# A minibinder against a phage head completion protein

The target is a phage head completion protein from Sphingobacterium.

Target sequence: MISANRLNERINVLRATEVELPDGSISKTWTMLHSPFCEVEEKDASIDVIASQDNIGQVAIFTMRYNPEVFYHIGDRIEWRGRNFKIHSFNVDSLRTKTVIIARMHNETTQM

Starting binder: PNYISEEDRELAVLGLKIQYEMDKENGLEGDIIEKARRYLRENGYESEAIIEQIVAAFEAKYLN

Predicted starting complex, target first:
């Protein structure tokens, strides 16, 4: 069970759709799916913690209440405090009380 | 294909670790390997060979 006062960060979760433009080119459009409150853990807090993960890129872990109406997909984007993260994976605990998302930060909007 | 980068494998192992720790917190420690396979399939891993690689890495690192 996760306390509501630990869910003190607000994020936006977005999903890409591809739309064919009238000239035949493909445009990617991001649509907001959900904007939950969550707890955020960044993997840049300690060299020992970062090294123990072996893949020490800029990774964040987002923990939120389980919502049965929201279905996350790999490749969805999270916006948090002006930074963009790409969802790598998601976990729902066995008692369905929380969802945990692992996401990689990317530093530029032109880079997926 | 049957290839996974080392970086993606380590992130998958992190996801398995998180699932394992949540189950331990809830007192649900059984079926660890079965749950790991389910997690990977739910997160889009389709290749049995890749799933087995990730599960083996997880087991070696966290379960001994």
């Amino acid at each position: 069970m996760i306390s509501a006062n630990r869910l003190n960060e607000r994020i936006n979760v977005l999903r890409a759709t591809e739309v064919e433009l009238p000239d035949g080119s493909i445009s990617k459009t991001w649509t907001m799916l959900h904007s939950p409150f969550c707890e955020v853990e960044e993997k840049d807090a300690s060299i020992d913690v970062i090294a123990s993960q072996d893949n020490i890129g800029q990774v964040a872990i987002f923990t939120m209440r389980y919502n049965p109406e929201v279905f996350y997909h790999i490749g969805d984007r999270i916006e948090w405090r002006g930074r963009n993260f790409k969802i790598h994976s998601f976990n729902v605990d066995s008692l369905r009380t929380k969802t945990v998302i692992i996401a990689r930060m990317h530093n530029e909007t032109t880079q997926m | 294909p049957n290839y996974i980068s080392e970086e993606d494998r380590e992130l998958a192992v992190l996801g398995l670790k998180i699932q394992y720790e949540m189950d331990k917190e809830n007192g649900l420690e059984g079926d660890i390997i079965e749950k790991a396979r389910r997690y990977l399939r739910e997160n889009g891993y389709e290749s049995e060979a890749i799933i087995e690689q990730i599960v083996a890495a997880f087991e070696a690192k966290y379960l001994n």

All structures and binding effects here are computed estimates, untested by experiment.

## Along the first helix

The first step puts glutamine in place of both Asn26, which rests against target Leu95, and Asn64, which has no lasting target contact. The prediction is a probable improvement, making this design the incumbent, the best so far and the basis for further substitutions. Gln26 keeps the old contact and hydrogen-bonds to target Asp93, plausibly thanks to its extra methylene.

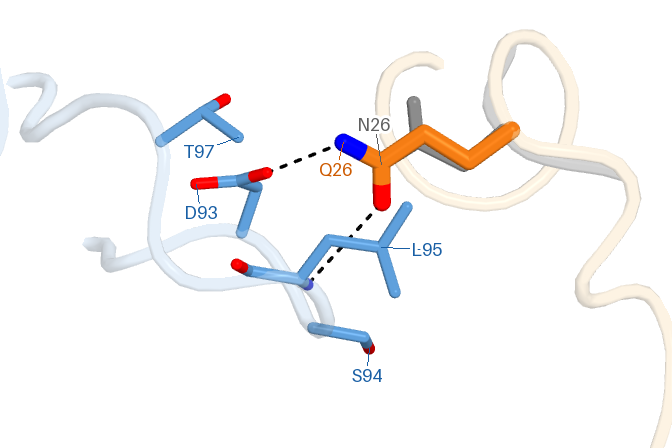
Glutamine (orange) in place of Asn26 (gray), with target Asp93 and Leu95 (blue). Each close-up shows one of several predicted models, with close polar atoms joined by dashes; some don't hold up in repeat predictions, and the text doesn't count them.

Next, glutamate replaces Leu14, which lies against target Val49 and Ile102, and asparagine replaces Lys61, which grazes target Asp48 and Val49. Modeled affinity falls, so the incumbent stays. Asn61 loses contact, and Glu14 trades its packing for a salt bridge to target Lys43, apparently a poor exchange.

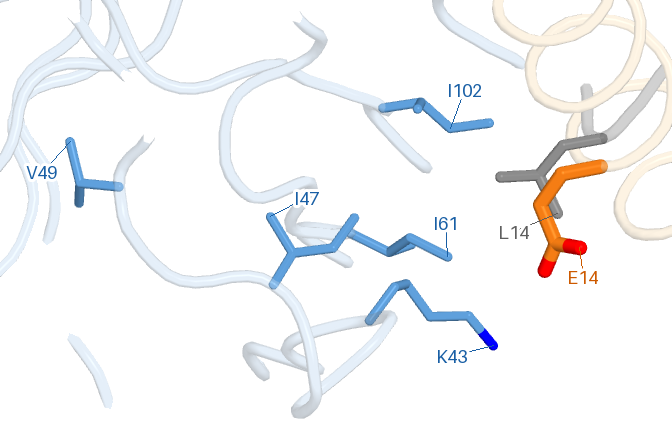
Glutamate in place of Leu14, with target Lys43, Val49 and Ile102.

Isoleucine replaces Val13, off the interface, and glutamate replaces Asp23, hydrogen-bonded to target Ser94. The design is predicted to bind more readily and becomes the incumbent. The longer Glu23 reaches both the side chain and backbone of that serine, a likely source of the gain.

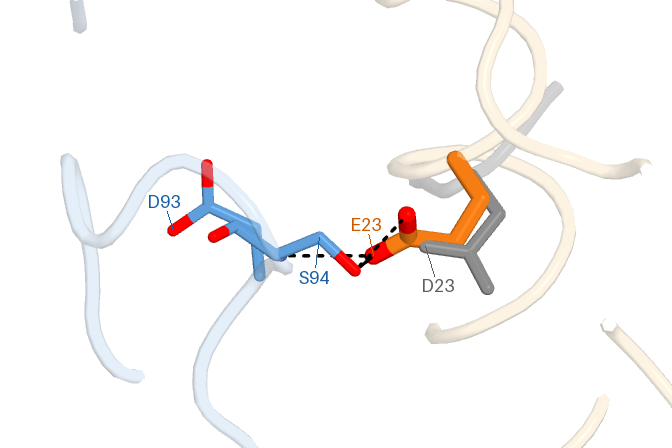
Glutamate in place of Asp23, with target Asp93 and Ser94.

## The target's strands and their margins

Isoleucine replaces Leu11, which meets target Val59, His88 and Arg104; methionine replaces Ile18, seated on target Ile61, Val100 and Ile102; and aspartate replaces Leu28, against target Leu95. Predicted binding drops sharply, and the incumbent stands. Ile11 keeps its partners, but Met18 retains only target Ile61, and Asp28 bonds to target Ser94 instead. Lost hydrophobic packing is the likely cost.

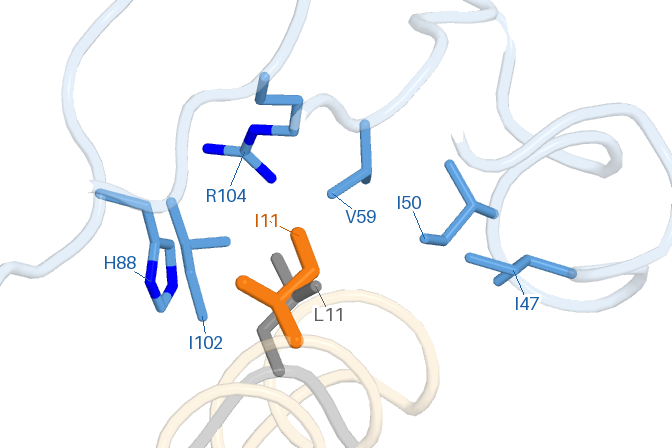
Isoleucine in place of Leu11, with target Val59, His88 and Arg104.

Methionine again replaces Ile18, now with tryptophan in place of Asn43, which touches target Ile74 and Ser89 and bonds to the target's Phe90 backbone. Relative to the incumbent, computed affinity is far lower, and neither is kept. Met18 holds its partners this time and Trp43 keeps the backbone bond, but binder Met22 and Glu23 lose contacts. The bulky indole may shift the binder's seating.

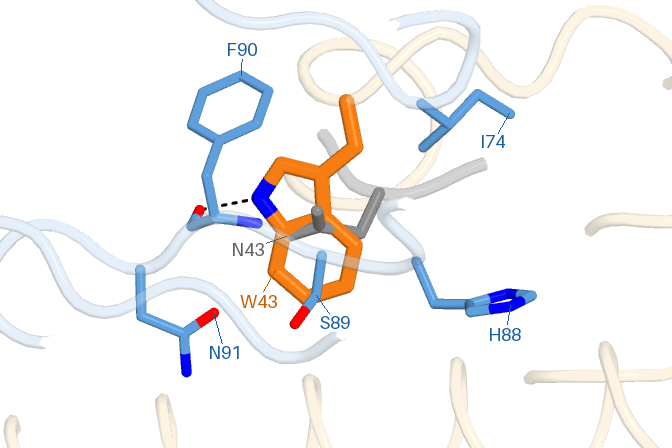
Tryptophan in place of Asn43, with target Ile74, Ser89 and Phe90.

Tyrosine replaces Glu7, which leans on target Val49 and Ile56, and leucine replaces Gly15, which skims target Asn91 and Ile102. If tested, the pair is expected to finish far behind the incumbent, so it is dropped. Both newcomers pack against the target, but binder Met22, Tyr39 and Asn43 each lose an interaction, suggesting that Leu15 props the surfaces apart.

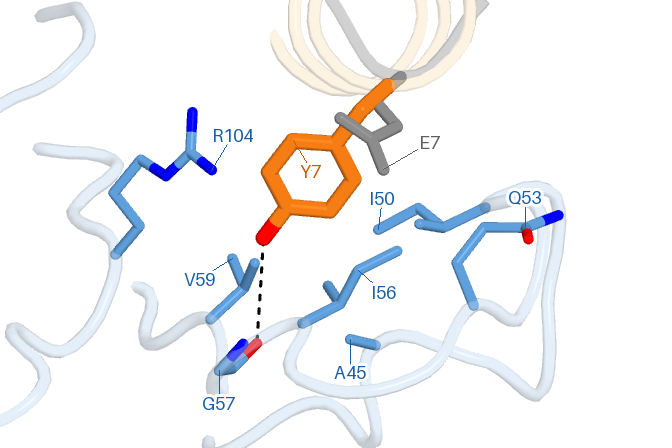
Tyrosine in place of Glu7, with target Ile50, Ile56 and Arg104.

## The binder's loops and the charged rim

Glutamine replaces Pro1 and glutamate replaces Gly30, neither in steady contact, while histidine replaces Tyr45, which brushes target His88. The forecast is a probable improvement, and this becomes the incumbent. None of the new residues holds on to the target, so the contacts do not explain the gain.

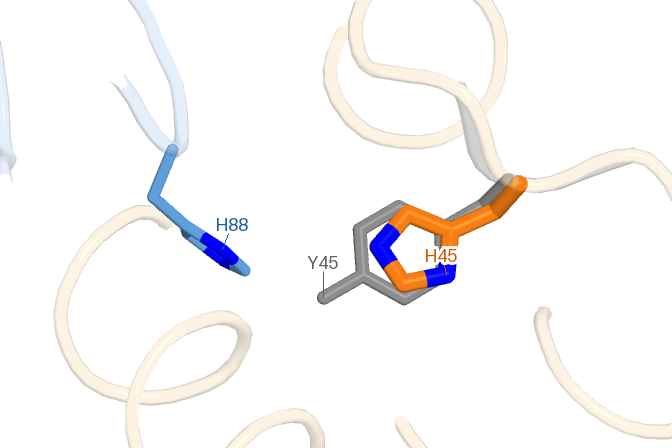
Histidine in place of Tyr45, with target His88.

The next step puts aspartate in place of Gln26, bonded to target Asp93, and proline in place of the noncontacting Glu30. The model suggests lower affinity, and both are discarded. Asp26 still packs, but sets a carboxylate beside the target's own where an amide could donate a hydrogen bond, probably causing repulsion.

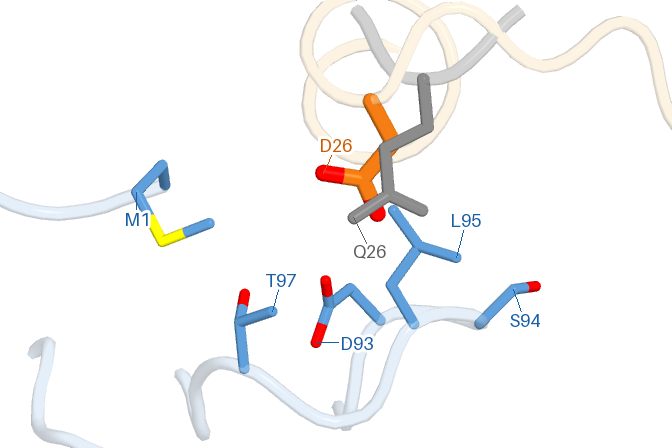
Aspartate in place of Gln26, with target Asp93 and Leu95.

Arginine replaces Glu7, here bonded to target Ser52, and histidine replaces Asp8, salt-bridged to target Arg104. The variant is predicted to bind much less readily and is set aside. His8 only grazes target His88, while Arg7 approaches target Arg104, so attraction seems to give way to repulsion.

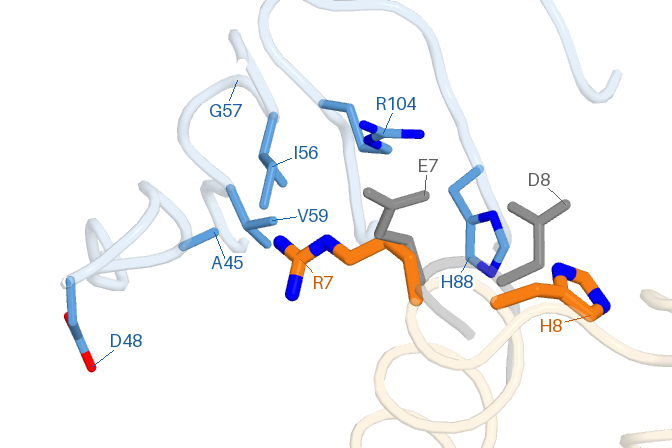
Arginine and histidine in place of Glu7 and Asp8, with target His88 and Arg104.

## The target's stretch from Ser89 to Ser94

Arginine replaces Glu10, near the like-charged target Asp48, and tryptophan replaces Tyr39, which bonds to target Ser89 and touches target Asn91. Computed binding goes down, leaving the incumbent in place. Arg10 finds no partner, while Trp39 exchanges the serine bond for bonds to the target's Asn91 and Phe90 backbone. These contacts offer no clear reason for the decline.

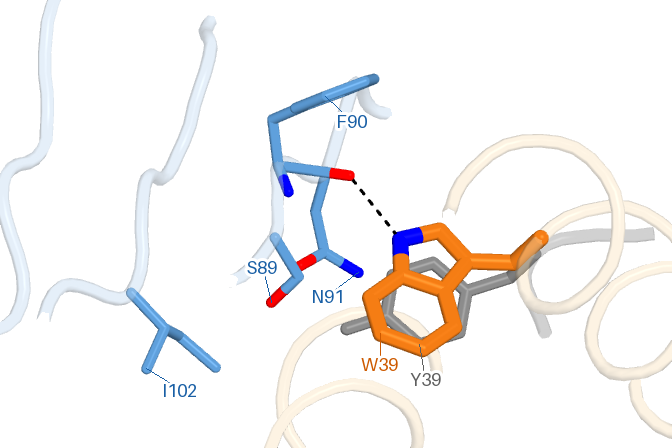
Tryptophan in place of Tyr39, with target Ser89, Phe90 and Asn91.

Glycine replaces Asp8, paired with target Arg104, and arginine replaces Glu23, bonded to target Ser94. Against the incumbent, predicted affinity falls steeply, and the pair is rejected. The binder cannot be placed reliably, so blaming the loss of both polar anchors is conjecture.

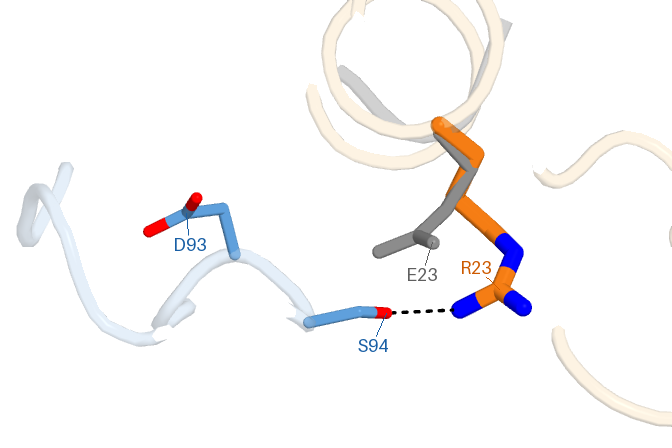
Arginine in place of Glu23, with target Asp93 and Ser94.

Tyrosine replaces Met22, nestled among target Asn91, Asp93, Lys98 and Val100, and methionine replaces Asn43, bonded to the target's Phe90 backbone. The variant is expected to trail far behind the incumbent, which remains. No dependable binding arrangement emerges; a rigid ring may fit poorly, and methionine cannot reproduce the amide's hydrogen bonding.

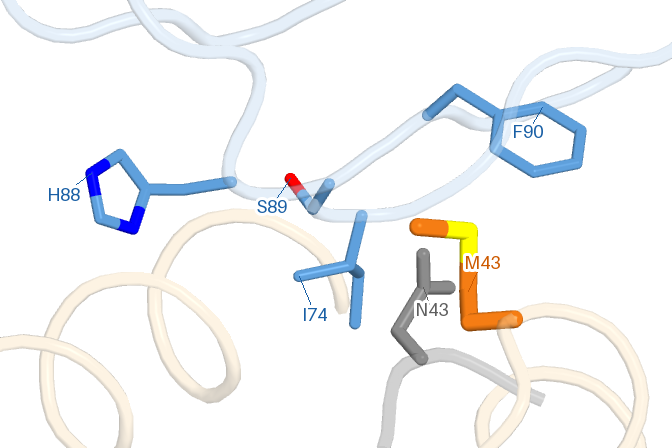
Methionine in place of Asn43, with target Ser89 and Phe90.

## Around the target's Val100 and Ile102

Tyrosine replaces Ile18 on the target's aliphatic patch, and threonine replaces Glu23, the partner of target Ser94. The prediction is a severe impairment, so neither carries forward. Tyr18 bonds to target Glu41 but leaves target Ile102, and Thr23 makes no steady contact, probably being too short. Either loss could contribute.

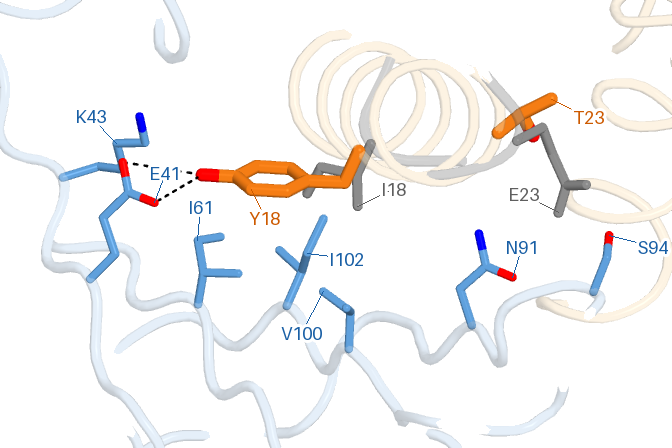
Tyrosine and threonine in place of Ile18 and Glu23, with target Glu41, Ser94 and Ile102.

Serine replaces Gly15, whose backbone now bonds to target Asn91, and valine replaces Met22, which touches that asparagine and its neighbors. The model indicates much weaker affinity, and the incumbent holds. Both new residues merely brush the target, and binder Leu14 leaves target Ile102. Serine may crowd the interface while valine underfills it.

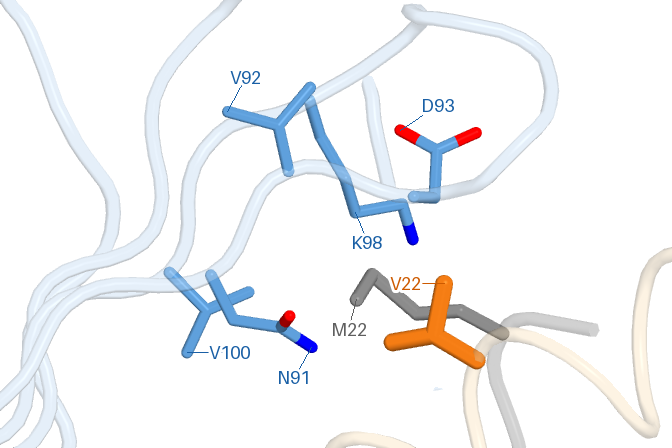
Valine in place of Met22, with target Asp93, Lys98 and Val100.

Valine replaces Ile18 on the aliphatic patch, aspartate replaces Gln26 beside target Asp93, and tyrosine returns in place of the noncontacting His45. This design is predicted to bind less readily and is not retained. Tyr45 bonds to target His88, but that apparently cannot offset Val18 reaching only target Val100 and Asp26 again facing a like charge.

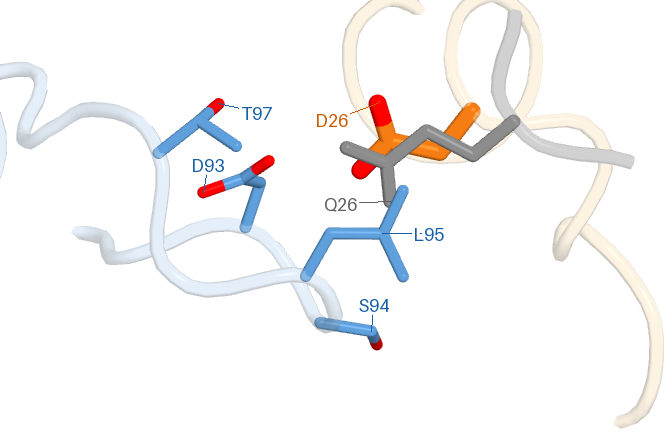
Aspartate in place of Gln26, with target Asp93 and Leu95.

## The second helix and the target's Ser94 loop

Leucine replaces Glu23 and serine replaces Asn43, which hydrogen-bond to target Ser94 and Phe90, respectively. Predicted binding plunges, and the incumbent is unchanged. The modeled placement is too uncertain to read, though leucine's side chain cannot hydrogen-bond and serine may lack the reach.

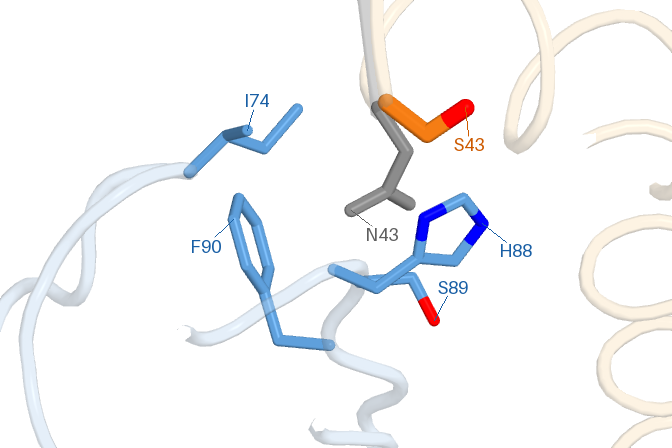
Serine in place of Asn43, overlaid on the earlier design's pose, with target Ser89 and Phe90.

Lysine replaces Leu28, against target Leu95, and histidine replaces Tyr39, bonded to target Ser89. In a test, the pair is expected to land well behind the incumbent, and it is dropped. Lys28 moves to target Ser94, and His39 engages only target Asn91. Losing both the leucine pairing and the tyrosine's hydrogen bond may explain the large deficit.

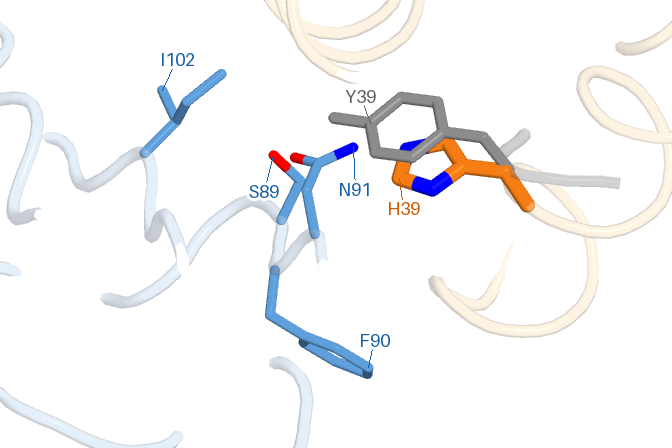
Histidine in place of Tyr39, with target Ser89 and Asn91.

## The whole interface

The best design, predicted to bind far better than the start, carries Gln1, Ile13, Glu23, Gln26, Glu30, His45 and Gln64.

Final sequence: QNYISEEDRELAILGLKIQYEMEKEQGLEEDIIEKARRYLRENGHESEAIIEQIVAAFEAKYLQ

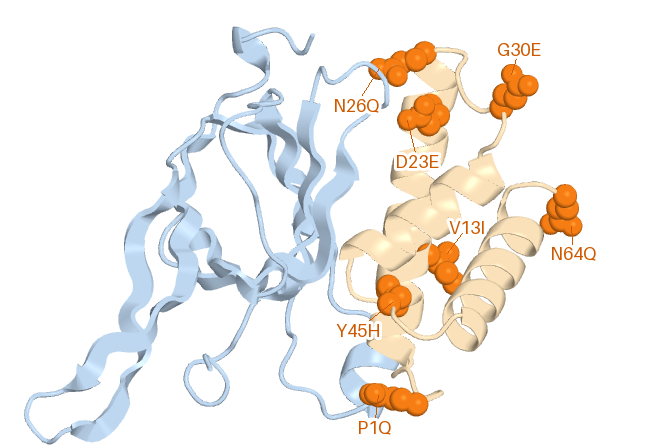
The final complex, with the target pale blue, the binder pale orange and side chains changed from the start as orange spheres.

Because every step combines substitutions, individual preferences are inferences. At the center, the predictions favor nonpolar side chains fitted to the target's strands: binder Leu11, Leu14, Ile18 and a long, flexible Met22, with Gly15 allowing close approach. Nearby, binder Leu28 covers target Leu95.

Around this core, they favor polar groups of suitable charge and reach: Asp8 for target Arg104, Glu23 for target Ser94, a neutral Gln26 for target Asp93, Tyr39 for target Ser89, and Asn43 for the target's Phe90 backbone.

They disfavor a positive charge beside target Arg104, an acid facing target Asp93, a side chain at binder position 15, and reshaping binder positions 18, 22, 39 or 43. In these models, a new hydrogen bond or salt bridge seldom repays the loss of hydrophobic packing.